# Nanobody variants against bacterial large ribosomal subunit protein uL18

Target, uL18: MPKDKNSQRLRNVRHARVRKKVEGSPEQPRLCVFRSLKSIYAQVIDDSQGHTLASASSRESAISGAKSTGKTNSANQVGKLIAERAVSNGVSKVVFDRGGYKYHGRVKALADGAREGGLTF

Starting nanobody, numbered sequentially along the chain: EVQLVESGGGLVQPGGSLTLSCAASGFTVSKLDMAWYRQAPGKKRELVAYINLMGNTLYMKSVKGRFTISRDNAKNSVYLQMNSLRAEDTAVYYCAADDDEYEKEYWGQGTLVTVSS

Co-folded model of the target and the binder:
């Protein structure tokens, strides 16, 4: 399978990003993270159909209204929210796709929240 | 200096298609997360499509299945293929890049898409 050959040049210092493509299955959908400067987004995706089973973001009013606790706490709340929504749709096990980001800070906080909310990975 | 220059906007009939282009300079598009946003008159700017470094994509609900974001590393560009256009897609579309390492956002000047019969 061809991968994006140019991304290897940009990883010359190994900023701890995971290069391996993560694939979910129908029994274990993919929890995918998108981290922008001011926001963090998560989706649980059934890769066999390209179907989004659940989504959550830090821009939702319930989370943005608690912004005094900072970006890391907001990310944890997104994790709990995506887990609640995924569990409501019958999903309990996922494969975590950290999107090429380091597993720390907001990404780790989201993962921790998702586990606390009932997702296994 | 980082610059993002959008092109490809214009007038199109409902059901039509457009391809927006975003040419980047001052950085390599494969090094940053890239996105398209849009802003209709009197409305807040909203995320349309996002592509992270690993090629994962995220779309707003109303455009999923109709729009496709892609990255062309050889041309240092990002594209938004817009199919089955609707009047509600009328907006100024902005290309953006997120530089997580330096906590900066970069924005283009926007390109207008008008969907009207």

All structures and effects on binding were computed, not measured, and each outcome reflects how a structure prediction model rated the interface.

## M54->W

M54->W in CDR2 underperformed the starting design in silico. Methionine had rested against target R19, G99 and G100, whereas the tryptophan variant could not be placed with confidence. The rigid indole may have been too bulky for these target loops.

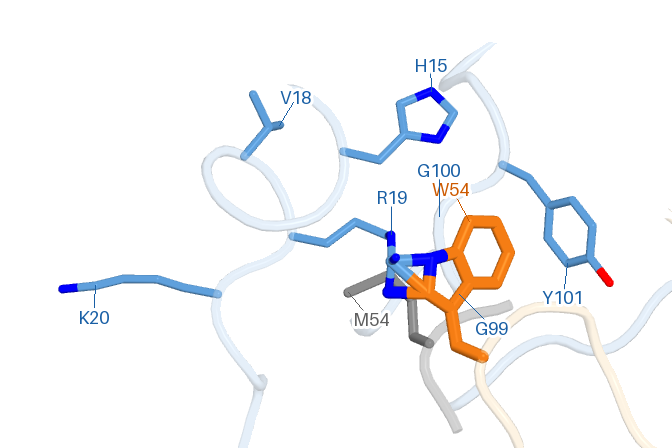
M54->W near target R19, G99 and G100, with the old side chain gray, the new one orange and target residues blue. Here and below, any dashes link polar atoms that lie close in one sampled model; only those that persist from model to model count as bonds in the text.

## L58->Q

The predicted effect of L58->Q in CDR2 was negative. Leucine had covered F34, Y41 and Q43 on the target's strands, and glutamine left no reliable binding mode. A polar amide probably suited this largely aromatic patch less well than a hydrocarbon side chain.

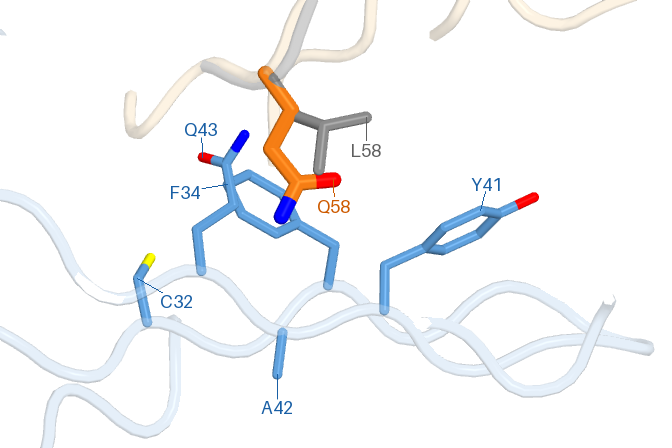
L58->Q laid onto the parent's pose, beside target F34, Y41 and Q43.

## N56->Q + D98->E

N56->Q + D98->E was inferior by the score. In the parent, N56 had hydrogen-bonded to target R30 and D97 while touching C32 and F34, and D98 in CDR3 had met target S36. Both mutations lengthened a side chain without changing its functional group, suggesting a problem of fit, but the pose was uncertain and neither could be singled out.

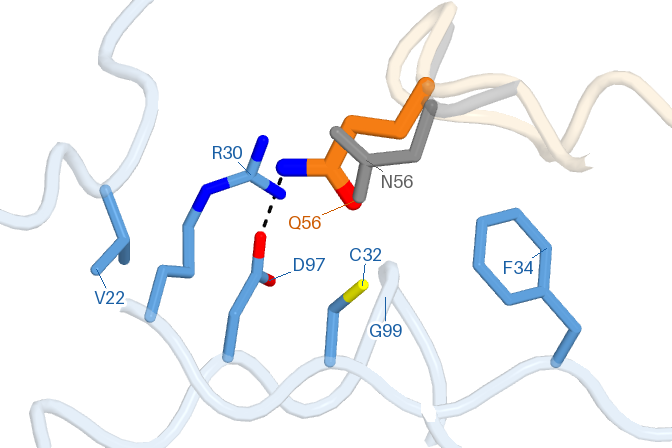
N56->Q among target R30, C32, F34 and D97.

## D98->H

D98->H outperformed the parent in silico and was carried forward. Aspartate had leaned on target S36, while histidine only grazed S36 and L37. The nanobody shifted, and its Y50 lost contact with target S36. The mutation removed a negative charge from an acidic CDR3, but the contacts did not explain the gain.

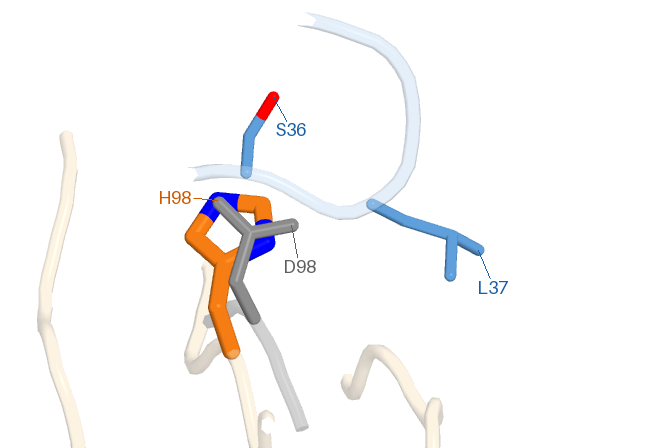
D98->H next to target S36 and L37.

## S30->E + L53->N

S30->E + L53->N underperformed the new parent in silico. S30 in CDR1 had had no lasting target partner, and L53 in CDR2 had only brushed target G99. With no dependable pose for the variant, these marginal contacts left the decline unexplained.

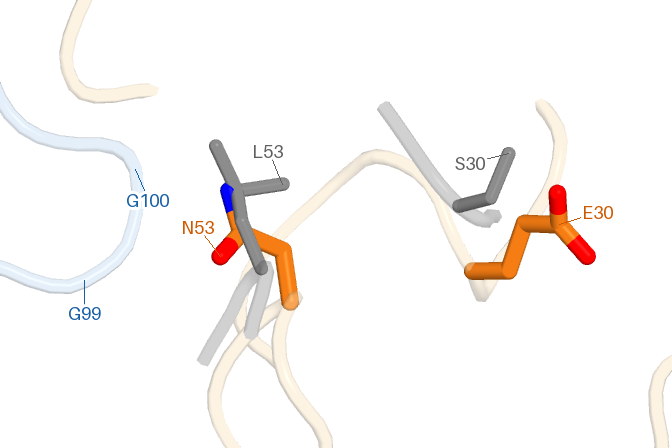
S30->E + L53->N, with target G99 and G100.

## D33->P

For D33->P in CDR1, the predicted effect was negative. Aspartate had both hydrogen-bonded to and packed against target Y101. Proline, whose side chain cannot form hydrogen bonds, kept only the packing. The pose moved and binder Y50 gained a hydrogen bond to Y101, apparently without making up the difference.

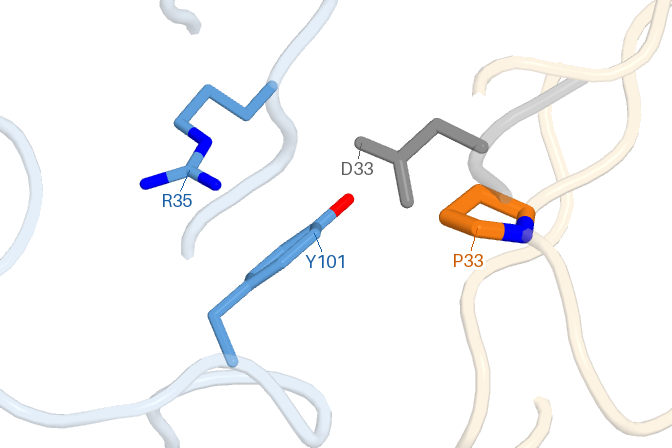
D33->P beside target R35 and Y101.

## D33->T + E103->R

D33->T + E103->R was far inferior by the score, and no convincing complex emerged. Threonine may have failed to reproduce the hydrogen bond from binder D33 to target Y101. Binder E103 had merely skimmed target L37, although reversing its charge could also have contributed.

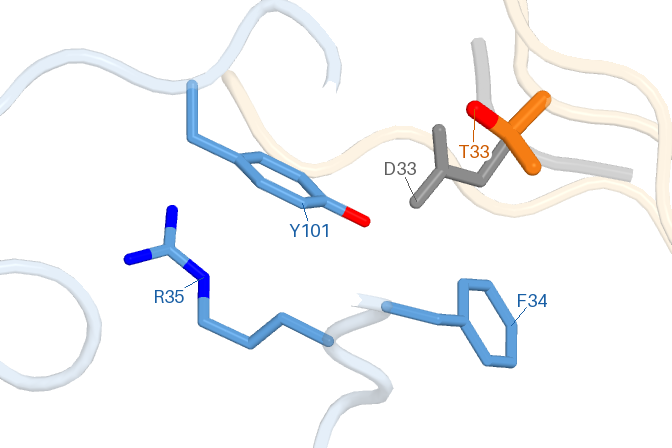
D33->T near target F34, R35 and Y101.

## N52->I + L53->D

N52->I + L53->D had a strongly negative predicted effect. Binder N52 had hydrogen-bonded to the backbone of target V33 and lain against F34 and G99, with binder L53 just reaching G99. The variant had no trustworthy pose. Loss of the amide, a new carboxylate beside the target's glycine loop, or both could have been responsible.

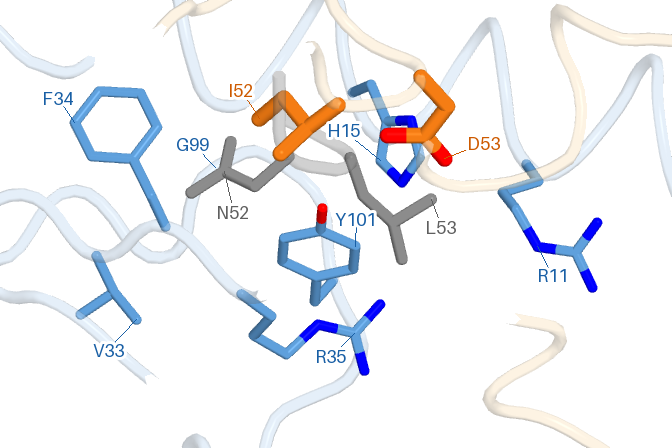
N52->I + L53->D among target V33, F34 and G99.

## N56->M

N56->M underperformed heavily in silico, and the model could not settle on a placement. Methionine could not replace the asparagine's hydrogen bonds to target R30 and D97, and it needed more room. As a lone mutation, it pointed to a preference for a short polar side chain here.

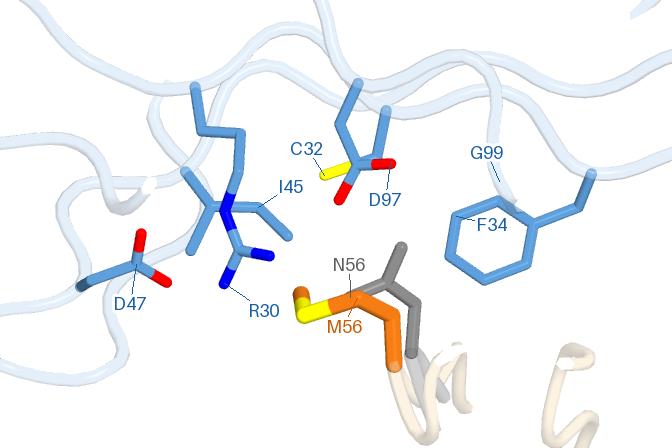
N56->M facing target R30, C32, F34 and D97.

## N52->I + M54->Q

N52->I + M54->Q was about level with the parent by the score and was not kept. Isoleucine stayed against target F34 and G99 but lost the bond to the V33 backbone. Glutamine retained target G99 while giving up methionine's contacts with R19, K20 and G100. Elsewhere, binder Y50 gained packing against target R35, and binder N56 left target C32. The tolerance of isoleucine here suggested that L53->D, or its pairing with N52->I, had driven that earlier loss.

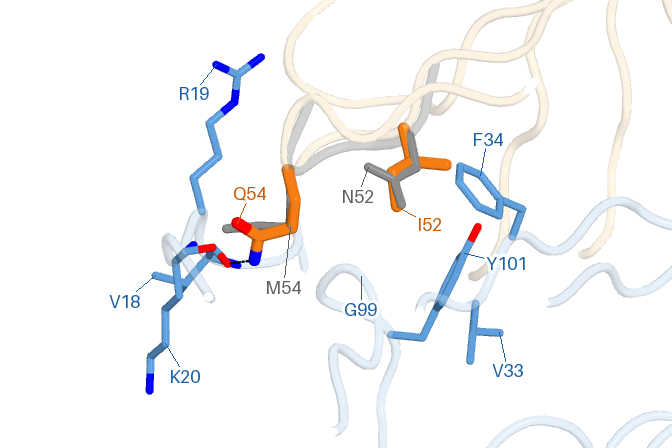
N52->I + M54->Q with the parent laid onto the new pose, near target R19, V33, F34 and G99.

## M54->G + N56->S

The predicted effect of M54->G + N56->S was roughly neutral, so the parent stayed. Serine preserved the hydrogen bonds to target R30 and D97 and the contact with F34. In a shifted pose, binder G54 and L53 formed main-chain hydrogen bonds with target G99, and L53 reached target Y101. These may have offset the missing methionine packing.

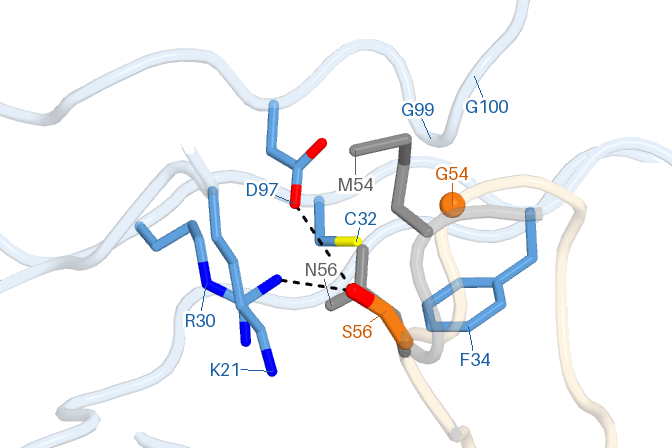
M54->G + N56->S beside target R30, F34, D97 and G99.

## Y50->W + N52->V

Y50->W + N52->V proved inferior by the score and gave no reliable pose. Both original residues had touched target F34 and bonded to the target backbone, the tyrosine at R35 and the asparagine at V33. Removing the hydroxyl and amide plausibly loosened the modelled hold on that strand, though their shares could not be separated.

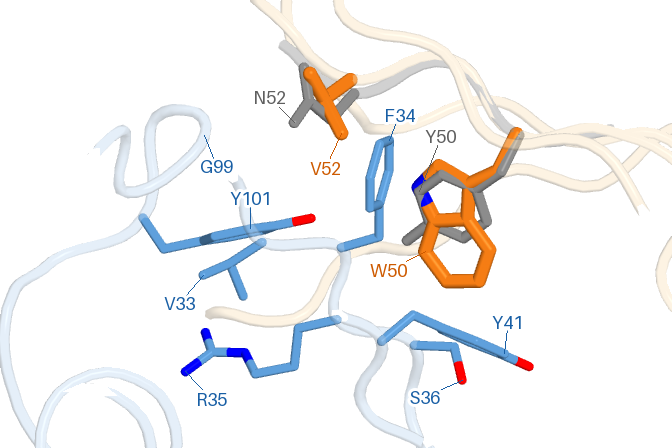
Y50->W + N52->V laid onto the parent's pose, along target V33, F34 and R35.

## S30->D + T57->I

S30->D + T57->I proved superior by the score and became the parent. Binder position 30 still made no persistent contact, and isoleucine, like threonine, only grazed target F34 and Q43. The pose shifted, bringing binder K31 against target V13. Any benefit seemed indirect, since the mutated residues' own contacts did not account for it.

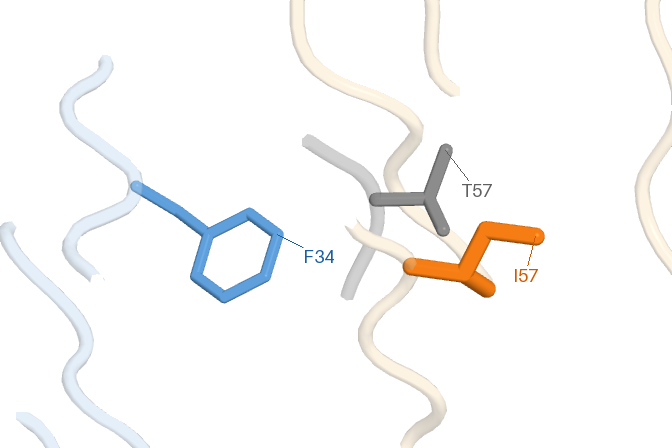
T57->I near target F34.

## L53->K + N56->S

L53->K + N56->S outperformed the parent by a wide margin in silico, and both mutations were carried forward. Where leucine had scarcely reached target R19, lysine packed against R19 and G100, perhaps because its long aliphatic stem could make contact despite the neighboring positive charges. Serine kept the hydrogen bond to target R30 and the F34 contact, but not those with D97 and C32. Binder K31 left target V13, and binder D100 lost its salt bridge to target R35.

Serine had already appeared in a neutral pair, which hinted at a role for lysine, but neither mutation was tested alone.

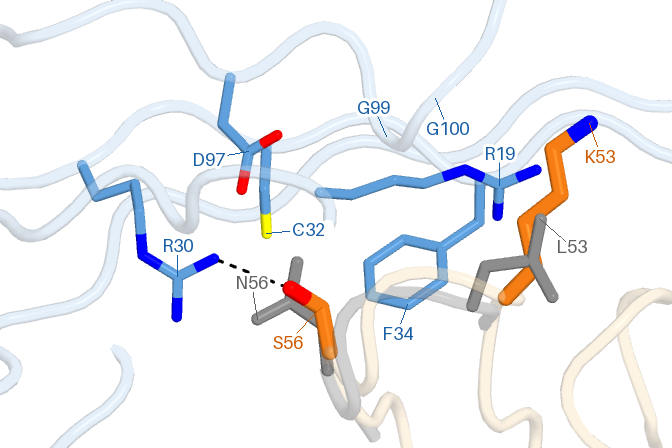
L53->K + N56->S among target R19, R30, F34 and G100.

## D30->L + S56->E

The predicted effect of D30->L + S56->E was strongly negative. Glutamate formed a salt bridge with target R30 and still touched F34, but its charge lay close to target D97, where repulsion may have outweighed the gain. Leucine lost the aspartate's faint contact with target R19. As the pose moved, binder F27 and M54 came away from target L10 and R19 respectively, and the salt bridge from binder D99 to target R9 broke.

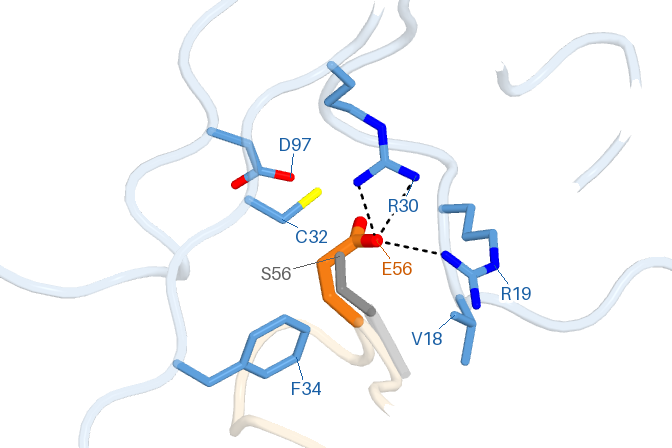
S56->E near target R30, F34 and D97.

## M54->D + K104->L

M54->D + K104->L underperformed in silico. Aspartate traded methionine's packing against target R19, G99 and G100 for a salt bridge to R19 and a hydrogen bond to the G100 backbone, while approaching the acidic target D97. Leucine brushed target N6, where lysine had had no stable partner. The backbone of binder I57 also bonded to target Q43, and binder D100 regained its bridge to target R35. Repulsion from D97 and lost packing possibly cost more than these polar contacts returned.

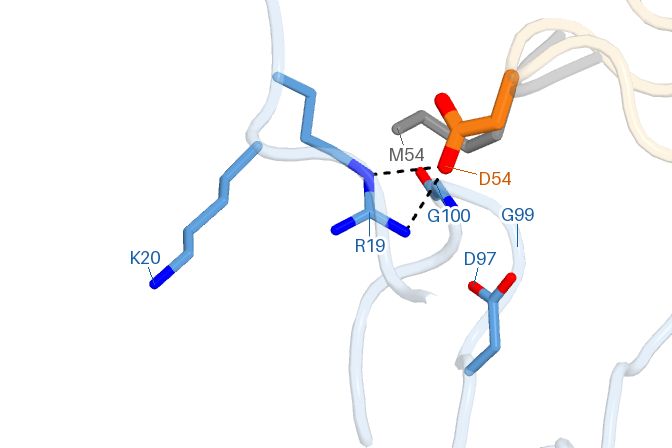
M54->D beside target R19, D97 and G100.

## N52->W

By the score, N52->W was far inferior. Asparagine had bonded to the backbone of target V33 and rested on F34, while the variant's placement was unresolved. Because isoleucine had once been tolerated without that bond, the bulk of tryptophan was the likelier cause.

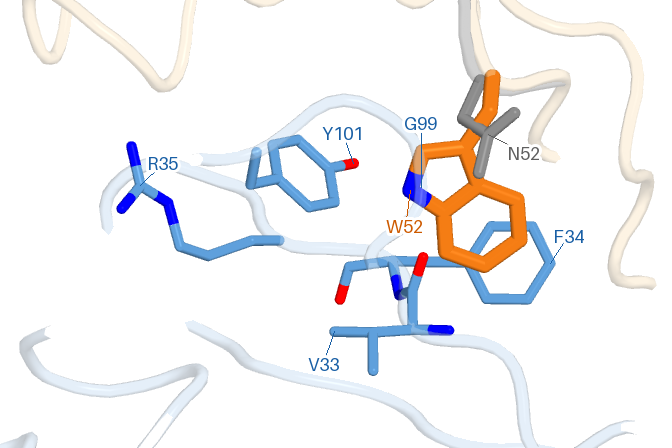
N52->W laid onto the parent's pose, near target V33, F34 and G99.

## T28->Y + L58->V

T28->Y + L58->V greatly underperformed in silico and yielded no credible complex. Binder T28 had made a main-chain hydrogen bond with target L10, and binder L58 had covered target F34, Y41 and Q43. Valine may have been too short for that patch, or tyrosine may have disturbed the backbone pairing.

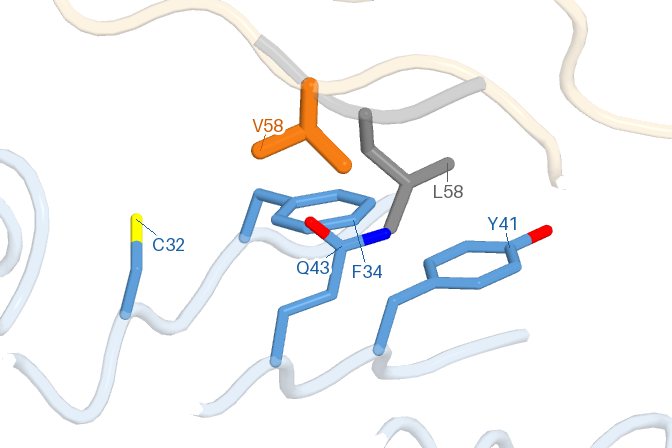
L58->V facing target F34, Y41 and Q43.

## D98->H + S30->D + T57->I + L53->K + N56->S

The best design overall carried these five mutations. It was far superior to the start by the score, and its interface was predicted with confidence.

Final sequence: EVQLVESGGGLVQPGGSLTLSCAASGFTVDKLDMAWYRQAPGKKRELVAYINKMGSILYMKSVKGRFTISRDNAKNSVYLQMNSLRAEDTAVYYCAAHDDEYEKEYWGQGTLVTVSS

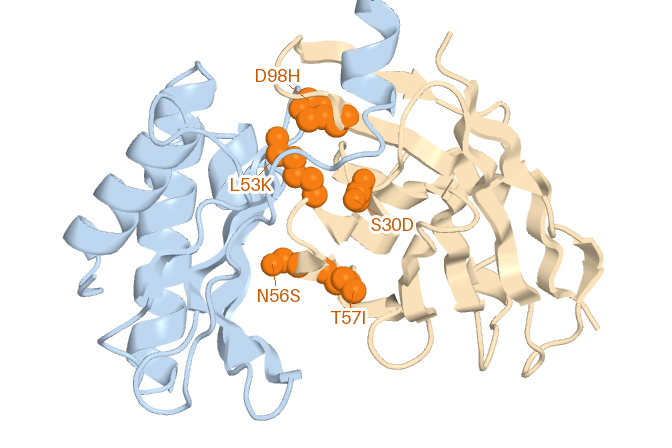
The final complex, with the target pale blue, the binder pale orange and side chains that differ from the start as orange spheres.

## What the predictions favored

CDR2 carried the core of the modelled interface, with binder Y50, N52, S56 and L58 gathered around target F34, and K53 and M54 against target R19 and the glycine loop. Binder D33 bonded to target Y101. At the target's helix, binder F27 and T28 met L10, while binder D99 and E101 formed salt bridges with R9.

On the binder, the predictions favored leucine at 58, aspartate at 33 and a short, uncharged hydrogen-bonding residue at 56. Tyrosine at 50 and asparagine at 52 supplied bonds to the target backbone, although isoleucine at 52 was tolerated in one pairing, as were glutamine and glycine at 54. Histidine at 98 helped on its own, whereas K53 with S56, and D30 with I57, were supported only as pairs.

The predictions disfavored tryptophan at binder positions 52 and 54, proline at 33, long side chains at 56 and glutamine at 58. Acidic residues at 53, 54 or 56 also appeared only in inferior variants, always alongside another mutation. Target R19 and R30 offer salt bridges, but carboxylates that reached them from binder positions 54 and 56 also landed near target D97.